Designing a nanobody against a VOC family protein

A glutamate on a helix lends its negative charge to this site, among alanines, leucines and neighbouring loops. The target is a VOC family protein from Actinomycetes. Nothing here is measured: structures and outcomes alike are computational predictions.

Target sequence: MIGRVDEVVVDCQSPAALAEFWSSVLGGEPVHRSDAWSFIDPPGWTRLAFQRVPENKQGKNRLHIDVHVEDVPAASDAAEALGAVRIGKIHIDSVGTFQVLQDPEGNEWCVVRAATGG

Starting nanobody: EVQLVESGGGVVQPGGSLRLSCAASGFTIEYYQMSWVRQAPGKGPEWVSRIYVAYDIIYYADSVKGRFTISRDNSKNTLYLQMNSLRPEDTALYYCARWKGGKPIIPSSSQGTLVTVSS

Predicted structure:
Amino acid sequence: MIGRVDEVVVDCQSPAALAEFWSSVLGGEPVHRSDAWSFIDPPGWTRLAFQRVPENKQGKNRLHIDVHVEDVPAASDAAEALGAVRIGKIHIDSVGTFQVLQDPEGNEWCVVRAATGG
Amino acid sequence: EVQLVESGGGVVQPGGSLRLSCAASGFTIEYYQMSWVRQAPGKGPEWVSRIYVAYDIIYYADSVKGRFTISRDNSKNTLYLQMNSLRPEDTALYYCARWKGGKPIIPSSSQGTLVTVSS
């Protein structure tokens, strides 16, 4: 074991704007330290920081955040009102329910709810 | 302290035009979604337009689509609403709002700007 997670850093084009979006999803008051660096401290999780980089996103995420919700359709509607984009239909199977979304910079994430009992 | 100061309202005939301004202070508009909201006499607030400023993503209520244009000047920290082809039903007190925590917030100090469309 080398260490522990200190924070998760998201490379992005607009740190303050993306921090405000994820604050609306996860909670935590945004801190805008500069035009190149913002962060939130979501309740019960590690710091999520946003770092400006010059390159645009290319391809699908290699890291994907699943957000637990009580009602996947309602959470999907709320996320869309915040500026998220739905990708495909809501999926329901024996493991649970989820909707794939993109944040305002095209990063894939999901709202999820496990099946009852699991 | 967050402040939003609306201006540019007035009395205009049907079919006329007005341009509203919203000067923001105490925060950077580019970090937020911003909205225009209106309240007609005896009615509740009505959403008019919204802009996700950093991404230039814009939404309009159906009642104003094609007639109103939301815009901004980040260097002046100012939001605008160009209102064309005005109708009597556009008569209202117009406010701008900043979105925080997934909802639009109008500061308690905001006075709005009155638009009256009458023949």
């Amino acid at each position: 074991m080398i260490g522990r997670v200190d924070e998760v850093v998201v490379d992005c084009q607009s740190p303050a704007a993306l921090a405000e979006f994820w604050s609306s999803v996860l909670g935590g008051e945004p801190v805008h330290r500069s035009d190149a660096w913002s962060f939130i401290d979501p309740p019960g999780w590690t710091r999520l920081a946003f770092q400006r980089v010059p390159e645009n996103k290319q391809g699908k995420n290699r890291l994907h955040i699943d957000v637990h919700v009580e009602d996947v359709p309602a959470a999907s509607d709320a996320a869309e009102a915040l500026g998220a984009v739905r990708i495909g239909k809501i999926h329901i199977d024996s493991v649970g329910t989820f909707q794939v979304l993109q944040d305002p910079e095209g990063n894939e994430w999901c709202v999820v709810r496990a099946a009852t009992g699991g | 302290e967050v402040q939003l100061v609306e201006s540019g309202g007035g009395v205009v005939q049907p079919g006329g035009s007005l341009r509203l301004s919203c000067a923001a202070s105490g925060f950077t508009i580019e970090y937020y979604q911003m909205s225009w909201v209106r309240q007609a006499p005896g009615k509740g607030p009505e959403w008019v337009s919204r802009i996700y400023v950093a991404y230039d993503i814009i939404y309009y209520a159906d009642s104003v689509k094609g007639r109103f244009t939301i815009s901004r000047d980040n260097s002046k920290n100012t939001l605008y609403l160009q209102m064309n082809s005005l109708r009597p039903e556009d008569t209202a007190l117009y406010y701008c709002a900043r979105w925080k925590g997934g909802k639009p917030i109008i500061p308690s100090s905001s006075q709005g700007t009155l638009v009256t469309v009458s023949s």

Numbering is sequential along each chain, with no antibody scheme. Initially, binder Y32 hydrogen-bonds to that glutamate, target E20, and binder K100 forms salt bridges with target E20 and E29. Binder Y31, Q33, R50, Y52 and Y55 make the other contacts. Each trial mutates the template, meaning the best nanobody so far.

Problem: Is E30S predicted to make a better or a worse binder?

Solution: A better one, which becomes the template. Both side chains only graze target A17, so contacts do not explain the gain. Removing a negative charge near an acidic site may help.

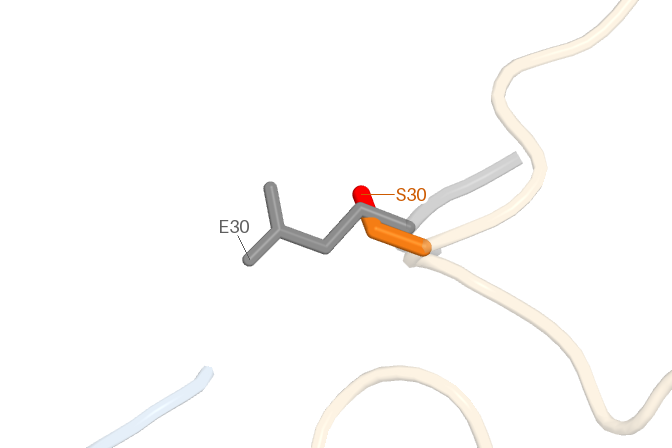
E30S is shown with the old side chain gray and the new orange; target residues, blue in close-ups, are too distant to appear here. In every panel, a dashed line is a polar contact in that particular model; some don't hold up in repeat predictions, and the text doesn't count them.

Problem: Where does Y32W+R50I+Y52H land relative to the template?

Solution: Far below it in predicted binding, with no reliable pose. In the template, binder Y32 hydrogen-bonds to target E20, binder R50 brushes target A81, and binder Y52 rests on target G83 and P104. No single mutation can be blamed.

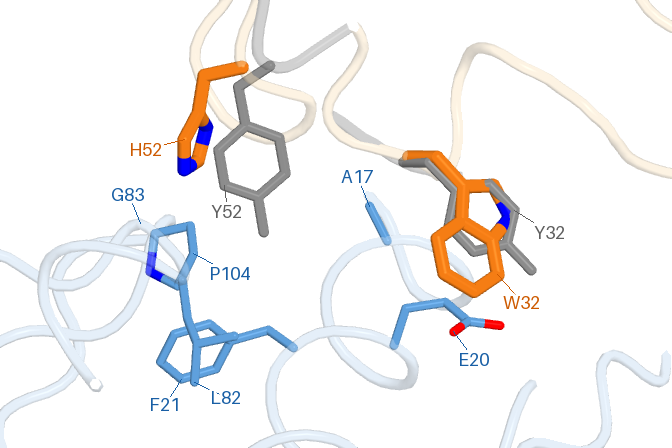
Y52H and Y32W are overlaid on the template's pose near target E20, G83 and P104.

Problem: Following Y55W, how does predicted binding compare?

Solution: It is far worse. Binder Y55 lies against target S14, A17, P104 and E105, hydrogen-bonding to the last. The variant has no dependable placement, suggesting that this template cannot accommodate the larger ring.

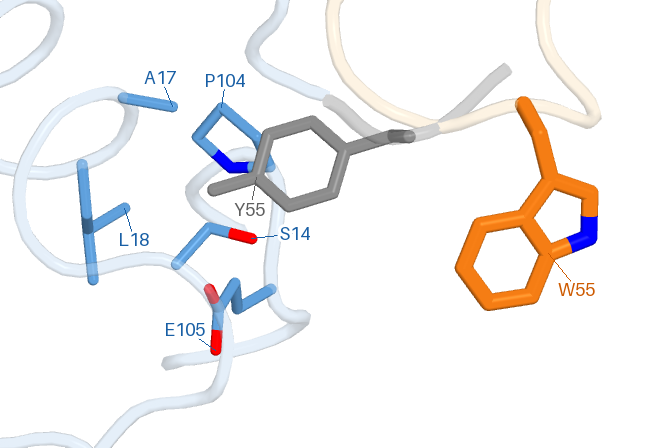
Y55W is overlaid on the template's pose near target S14, A17, P104 and E105.

Problem: Does Q33W+K100L make the nanobody stick better?

Solution: No, predicted binding is much worse, and the pose is uncertain. The mutations replace a glutamine that hydrogen-bonds to the backbone of target L82 and a lysine that pairs with target E20. Added bulk or lost charge could be responsible.

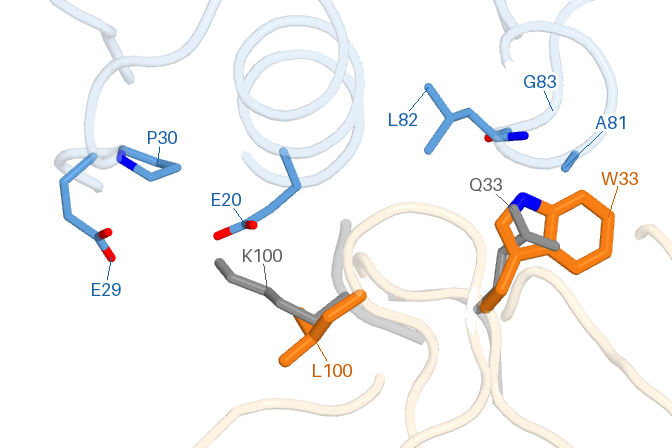
Q33W+K100L is overlaid on the template's pose near target E20, E29 and L82.

Problem: If we make Y32H+W99M, do we lose affinity?

Solution: Yes, predicted affinity falls. The histidine still touches target E20 but lacks the tyrosine's hydrogen bond, and binder K100 loses its salt bridge to that glutamate. Neither residue at binder position 99 makes steady contact, so a looser hold on E20 is a plausible cause.

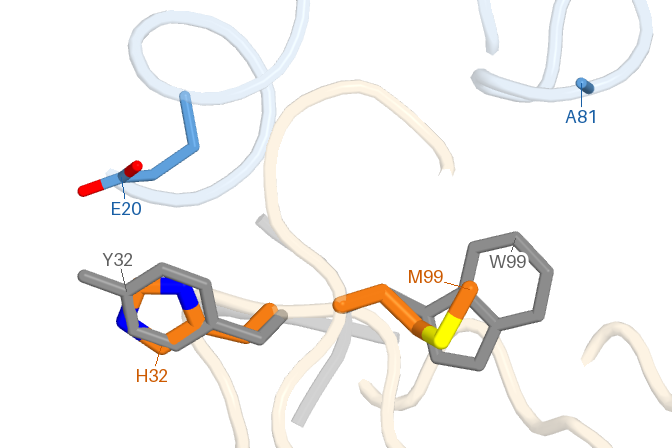
Y32H+W99M appears with target E20 and A81.

Problem: Does Y31L+Y32F+K100R give a better or a worse binder?

Solution: A far worse one in the prediction, without a trustworthy pose. Binder Y31's ring against target A16 and H32 is gone, as is the hydroxyl of binder Y32. Arginine keeps the charge that pairs with target E20 but changes its shape. These effects cannot be separated.

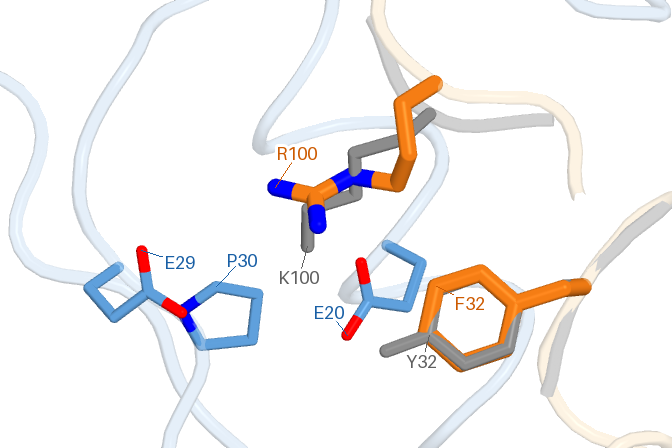
K100R and Y32F are overlaid on the template's pose near target E20, E29 and P30.

Problem: Where does Y52W land relative to the template?

Solution: On par in predicted binding, so the template stays. The larger ring keeps the contacts with target G83 and P104 and also reaches target F21, with no clear benefit.

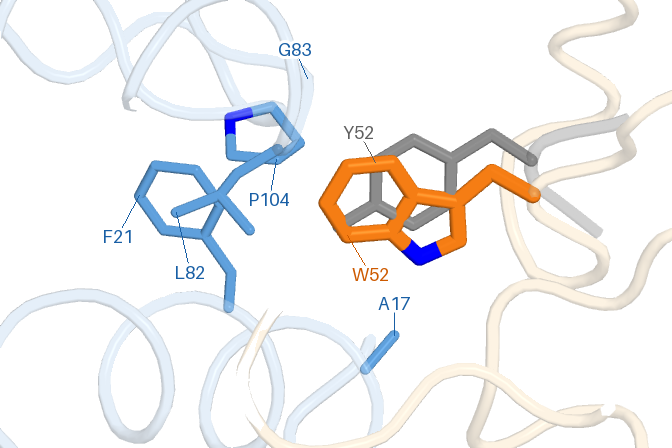
Y52W appears with target F21, G83 and P104.

Problem: Following Q33L, how does the nanobody compare?

Solution: It is predicted to bind far worse and cannot be placed reliably. Leucine's side chain cannot reproduce glutamine's hydrogen bond to the backbone of target L82, a bond this template seems to need.

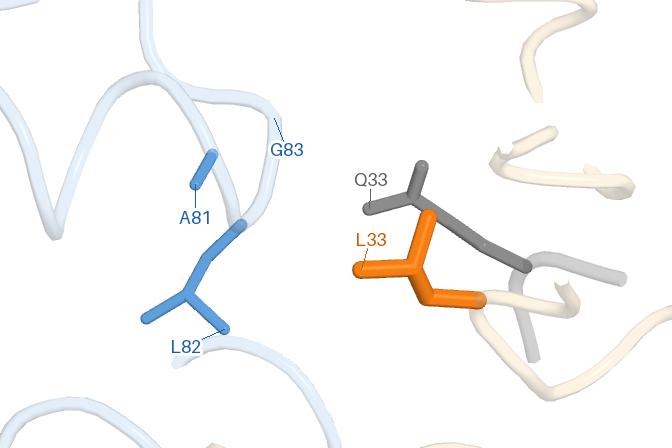
Q33L appears with target A81, L82 and G83.

Problem: Does Y32N tighten the hold on the target?

Solution: No, modelled binding is much weaker, and the pose is unclear. Tyrosine both leans on target E20 and hydrogen-bonds to it. Asparagine is polar but probably too short to replace the ring's packing.

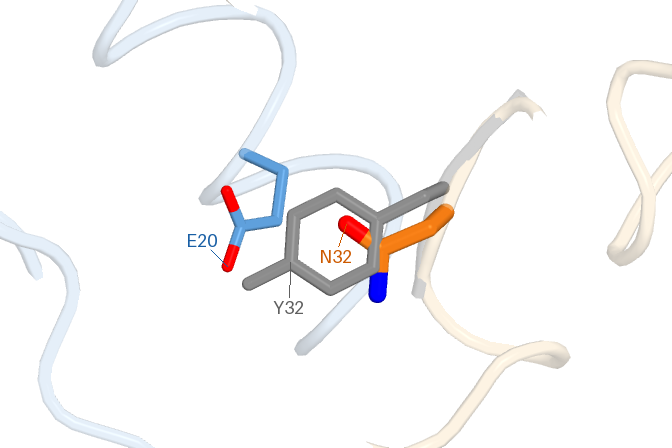
Y32N appears with target E20.

Problem: If we make Y55T, do we lose affinity?

Solution: Yes, predicted affinity drops sharply, and no convincing pose emerges. Threonine keeps a hydroxyl, but probably cannot span target S14, A17 and P104 or reach target E105 as the tyrosine does.

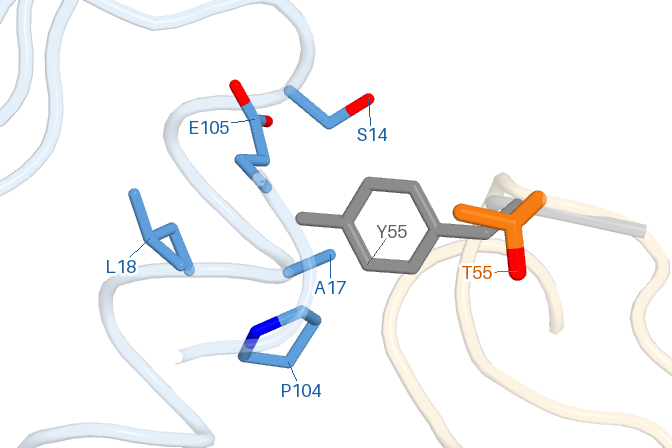
Y55T is overlaid on the template's pose near target S14, A17, P104 and E105.

Problem: Is Y32F+Q33L+Y52W predicted to make a better or a worse binder?

Solution: A better one, and all three mutations join the template. Binder F32 and L33 rest against target E20 and L82 respectively, giving up their predecessors' hydrogen bonds. At binder position 52, the ring leaves target G83 and P104 for A17 and F21, and hydrogen-bonds to the backbone of target L82. Binder R50 gains packing against target A81, and binder W99 against target L82.

Alone, Q33L is very harmful and Y52W neutral. A likely reading is that tryptophan takes over the backbone bond, freeing position 33 to be hydrophobic, though the share of Y32F is unknown.

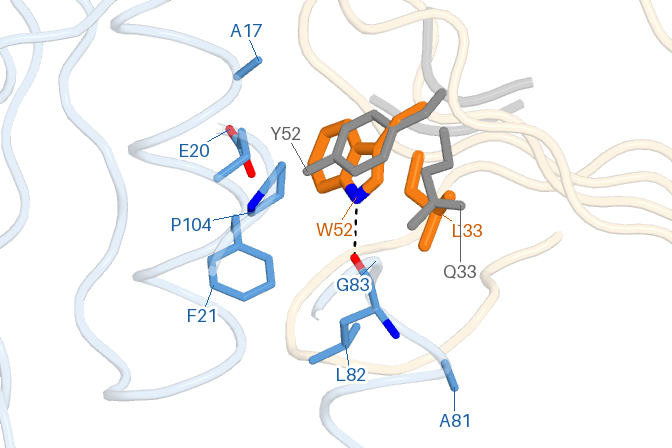
Y52W and Q33L appear with target A17, F21 and L82.

Problem: Where does F32I+L33I land relative to the template?

Solution: Far below it in predicted binding, with its placement in doubt. Both positions stay hydrophobic, but isoleucine branches close to the backbone and may fit poorly where phenylalanine meets target E20 or leucine meets target L82. Either mutation could be responsible.

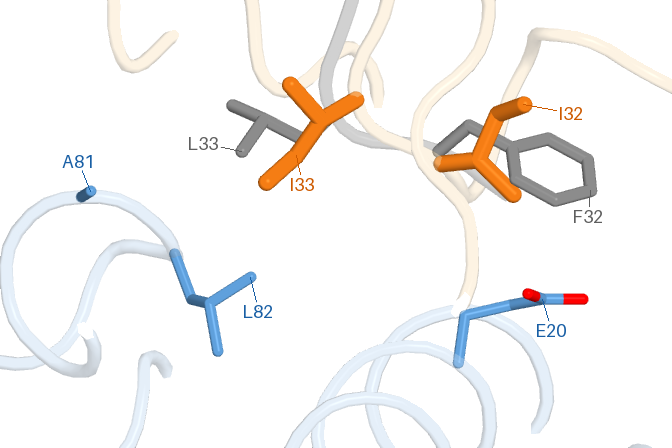
F32I+L33I appears with target E20, A81 and L82.

Problem: Following S30K+F32Y+Y59N, how does predicted binding compare?

Solution: It is far worse, and the pose is unreliable. In the template, binder S30 skims target A17, binder F32 leans on target E20, and binder Y59 covers target G83. Tyrosine serves at position 32 in earlier templates, so the new lysine or the lost ring at 59 may matter more, but nothing isolates them.

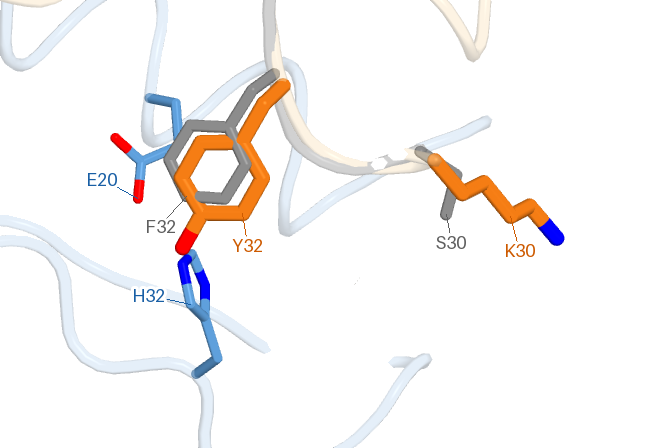
F32Y and S30K are overlaid on the template's pose near target E20 and H32.

Problem: Does Y55W make the current template stick better?

Solution: Yes, predicted binding improves, and the mutation is kept. Tryptophan preserves the tyrosine's contacts, including a hydrogen bond to target E105, and adds target L18. The same mutation fares very badly on the earlier template, so the intervening changes at binder positions 32, 33 and 52 may give the larger ring room to settle.

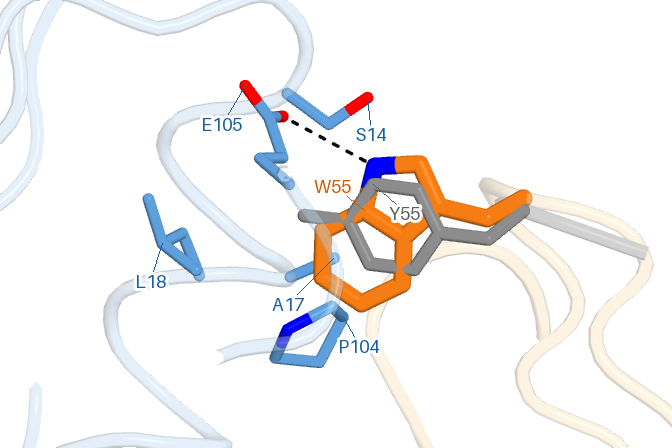
Y55W appears with target S14, A17, L18, P104 and E105.

Problem: If we make I57K+G101L, do we lose affinity?

Solution: No, predicted affinity rises, and both mutations carry forward. Lysine lies against target P104, as isoleucine does. Glycine hardly reaches target S24, whereas leucine supplies a side chain that rests on target S23. That packing may help, as may a positive charge near an acidic surface, but the credit cannot be divided.

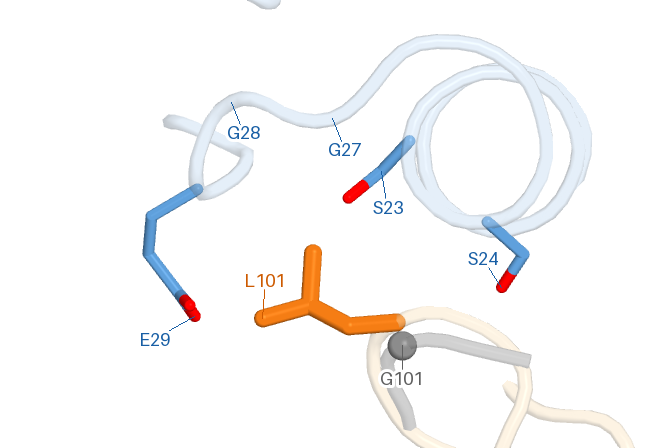
G101L appears with target S23, S24 and E29.

Problem: Does R50F+L101F give a better or a worse binder?

Solution: A far worse one in the prediction. Binder R50 presses against target A81 and hydrogen-bonds to its backbone, while phenylalanine scarcely makes contact there. Binder F101 keeps the contact with target S23, reaches target E29 and makes a backbone hydrogen bond to target S24. Losing the arginine therefore seems the likelier cause, although neither mutation is tried alone.

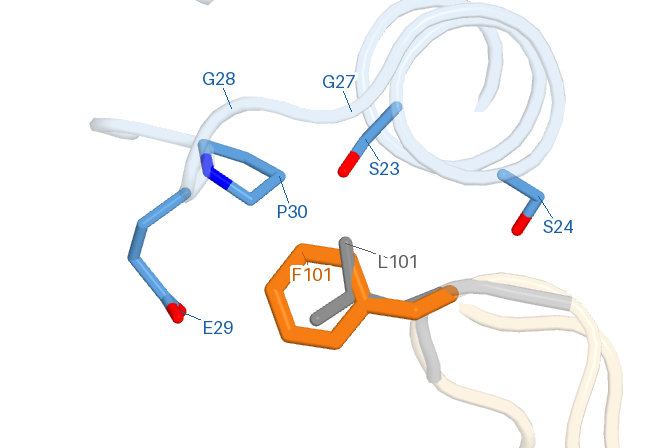
L101F appears with target S23, S24 and E29.

The best design overall carries E30S+Y32F+Q33L+Y52W+Y55W+I57K+G101L. It is predicted to bind far better than the starting nanobody, and its interface is modelled with confidence.

Final nanobody: EVQLVESGGGVVQPGGSLRLSCAASGFTISYFLMSWVRQAPGKGPEWVSRIWVAWDKIYYADSVKGRFTISRDNSKNTLYLQMNSLRPEDTALYYCARWKLGKPIIPSSSQGTLVTVSS

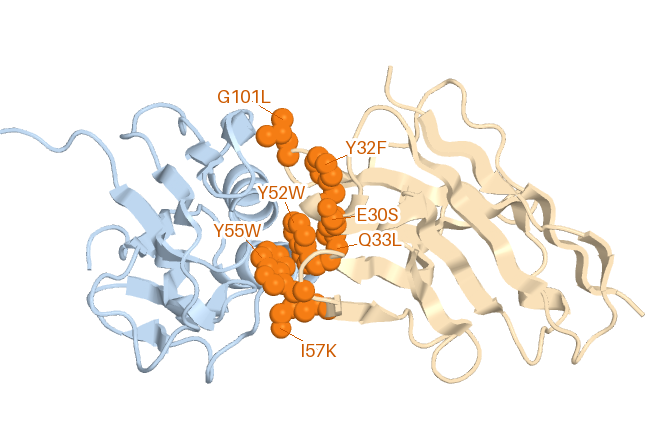
The final complex shows the target in pale blue and the binder in pale orange, with side chains that differ from the start as orange spheres.

The predictions favor large aromatic side chains over the target's nonpolar patch at A17, L18 and F21. Binder W52 and W55 cover it while hydrogen-bonding to the target's L82 backbone and E105 respectively. Around target E20, they favor phenylalanine or tyrosine at binder position 32, depending on the template, and a lysine at 100 that bridges to target E20 and E29. Binder R50 holds target A81, and binder L33 and W99 give target L82 hydrophobic neighbours. Binder Y31, K57 and L101 add packing, and the backbone of binder G102 bonds to target S24.

The predictions argue against short side chains at binder positions 32 and 55, and against leaving the backbone of target L82 without a partner. Replacing binder R50 or K100 also looks risky, though that evidence comes only from combined mutations. Context matters throughout: leucine at 33 and tryptophan at 55 are favored only in designs that also carry binder F32 and W52.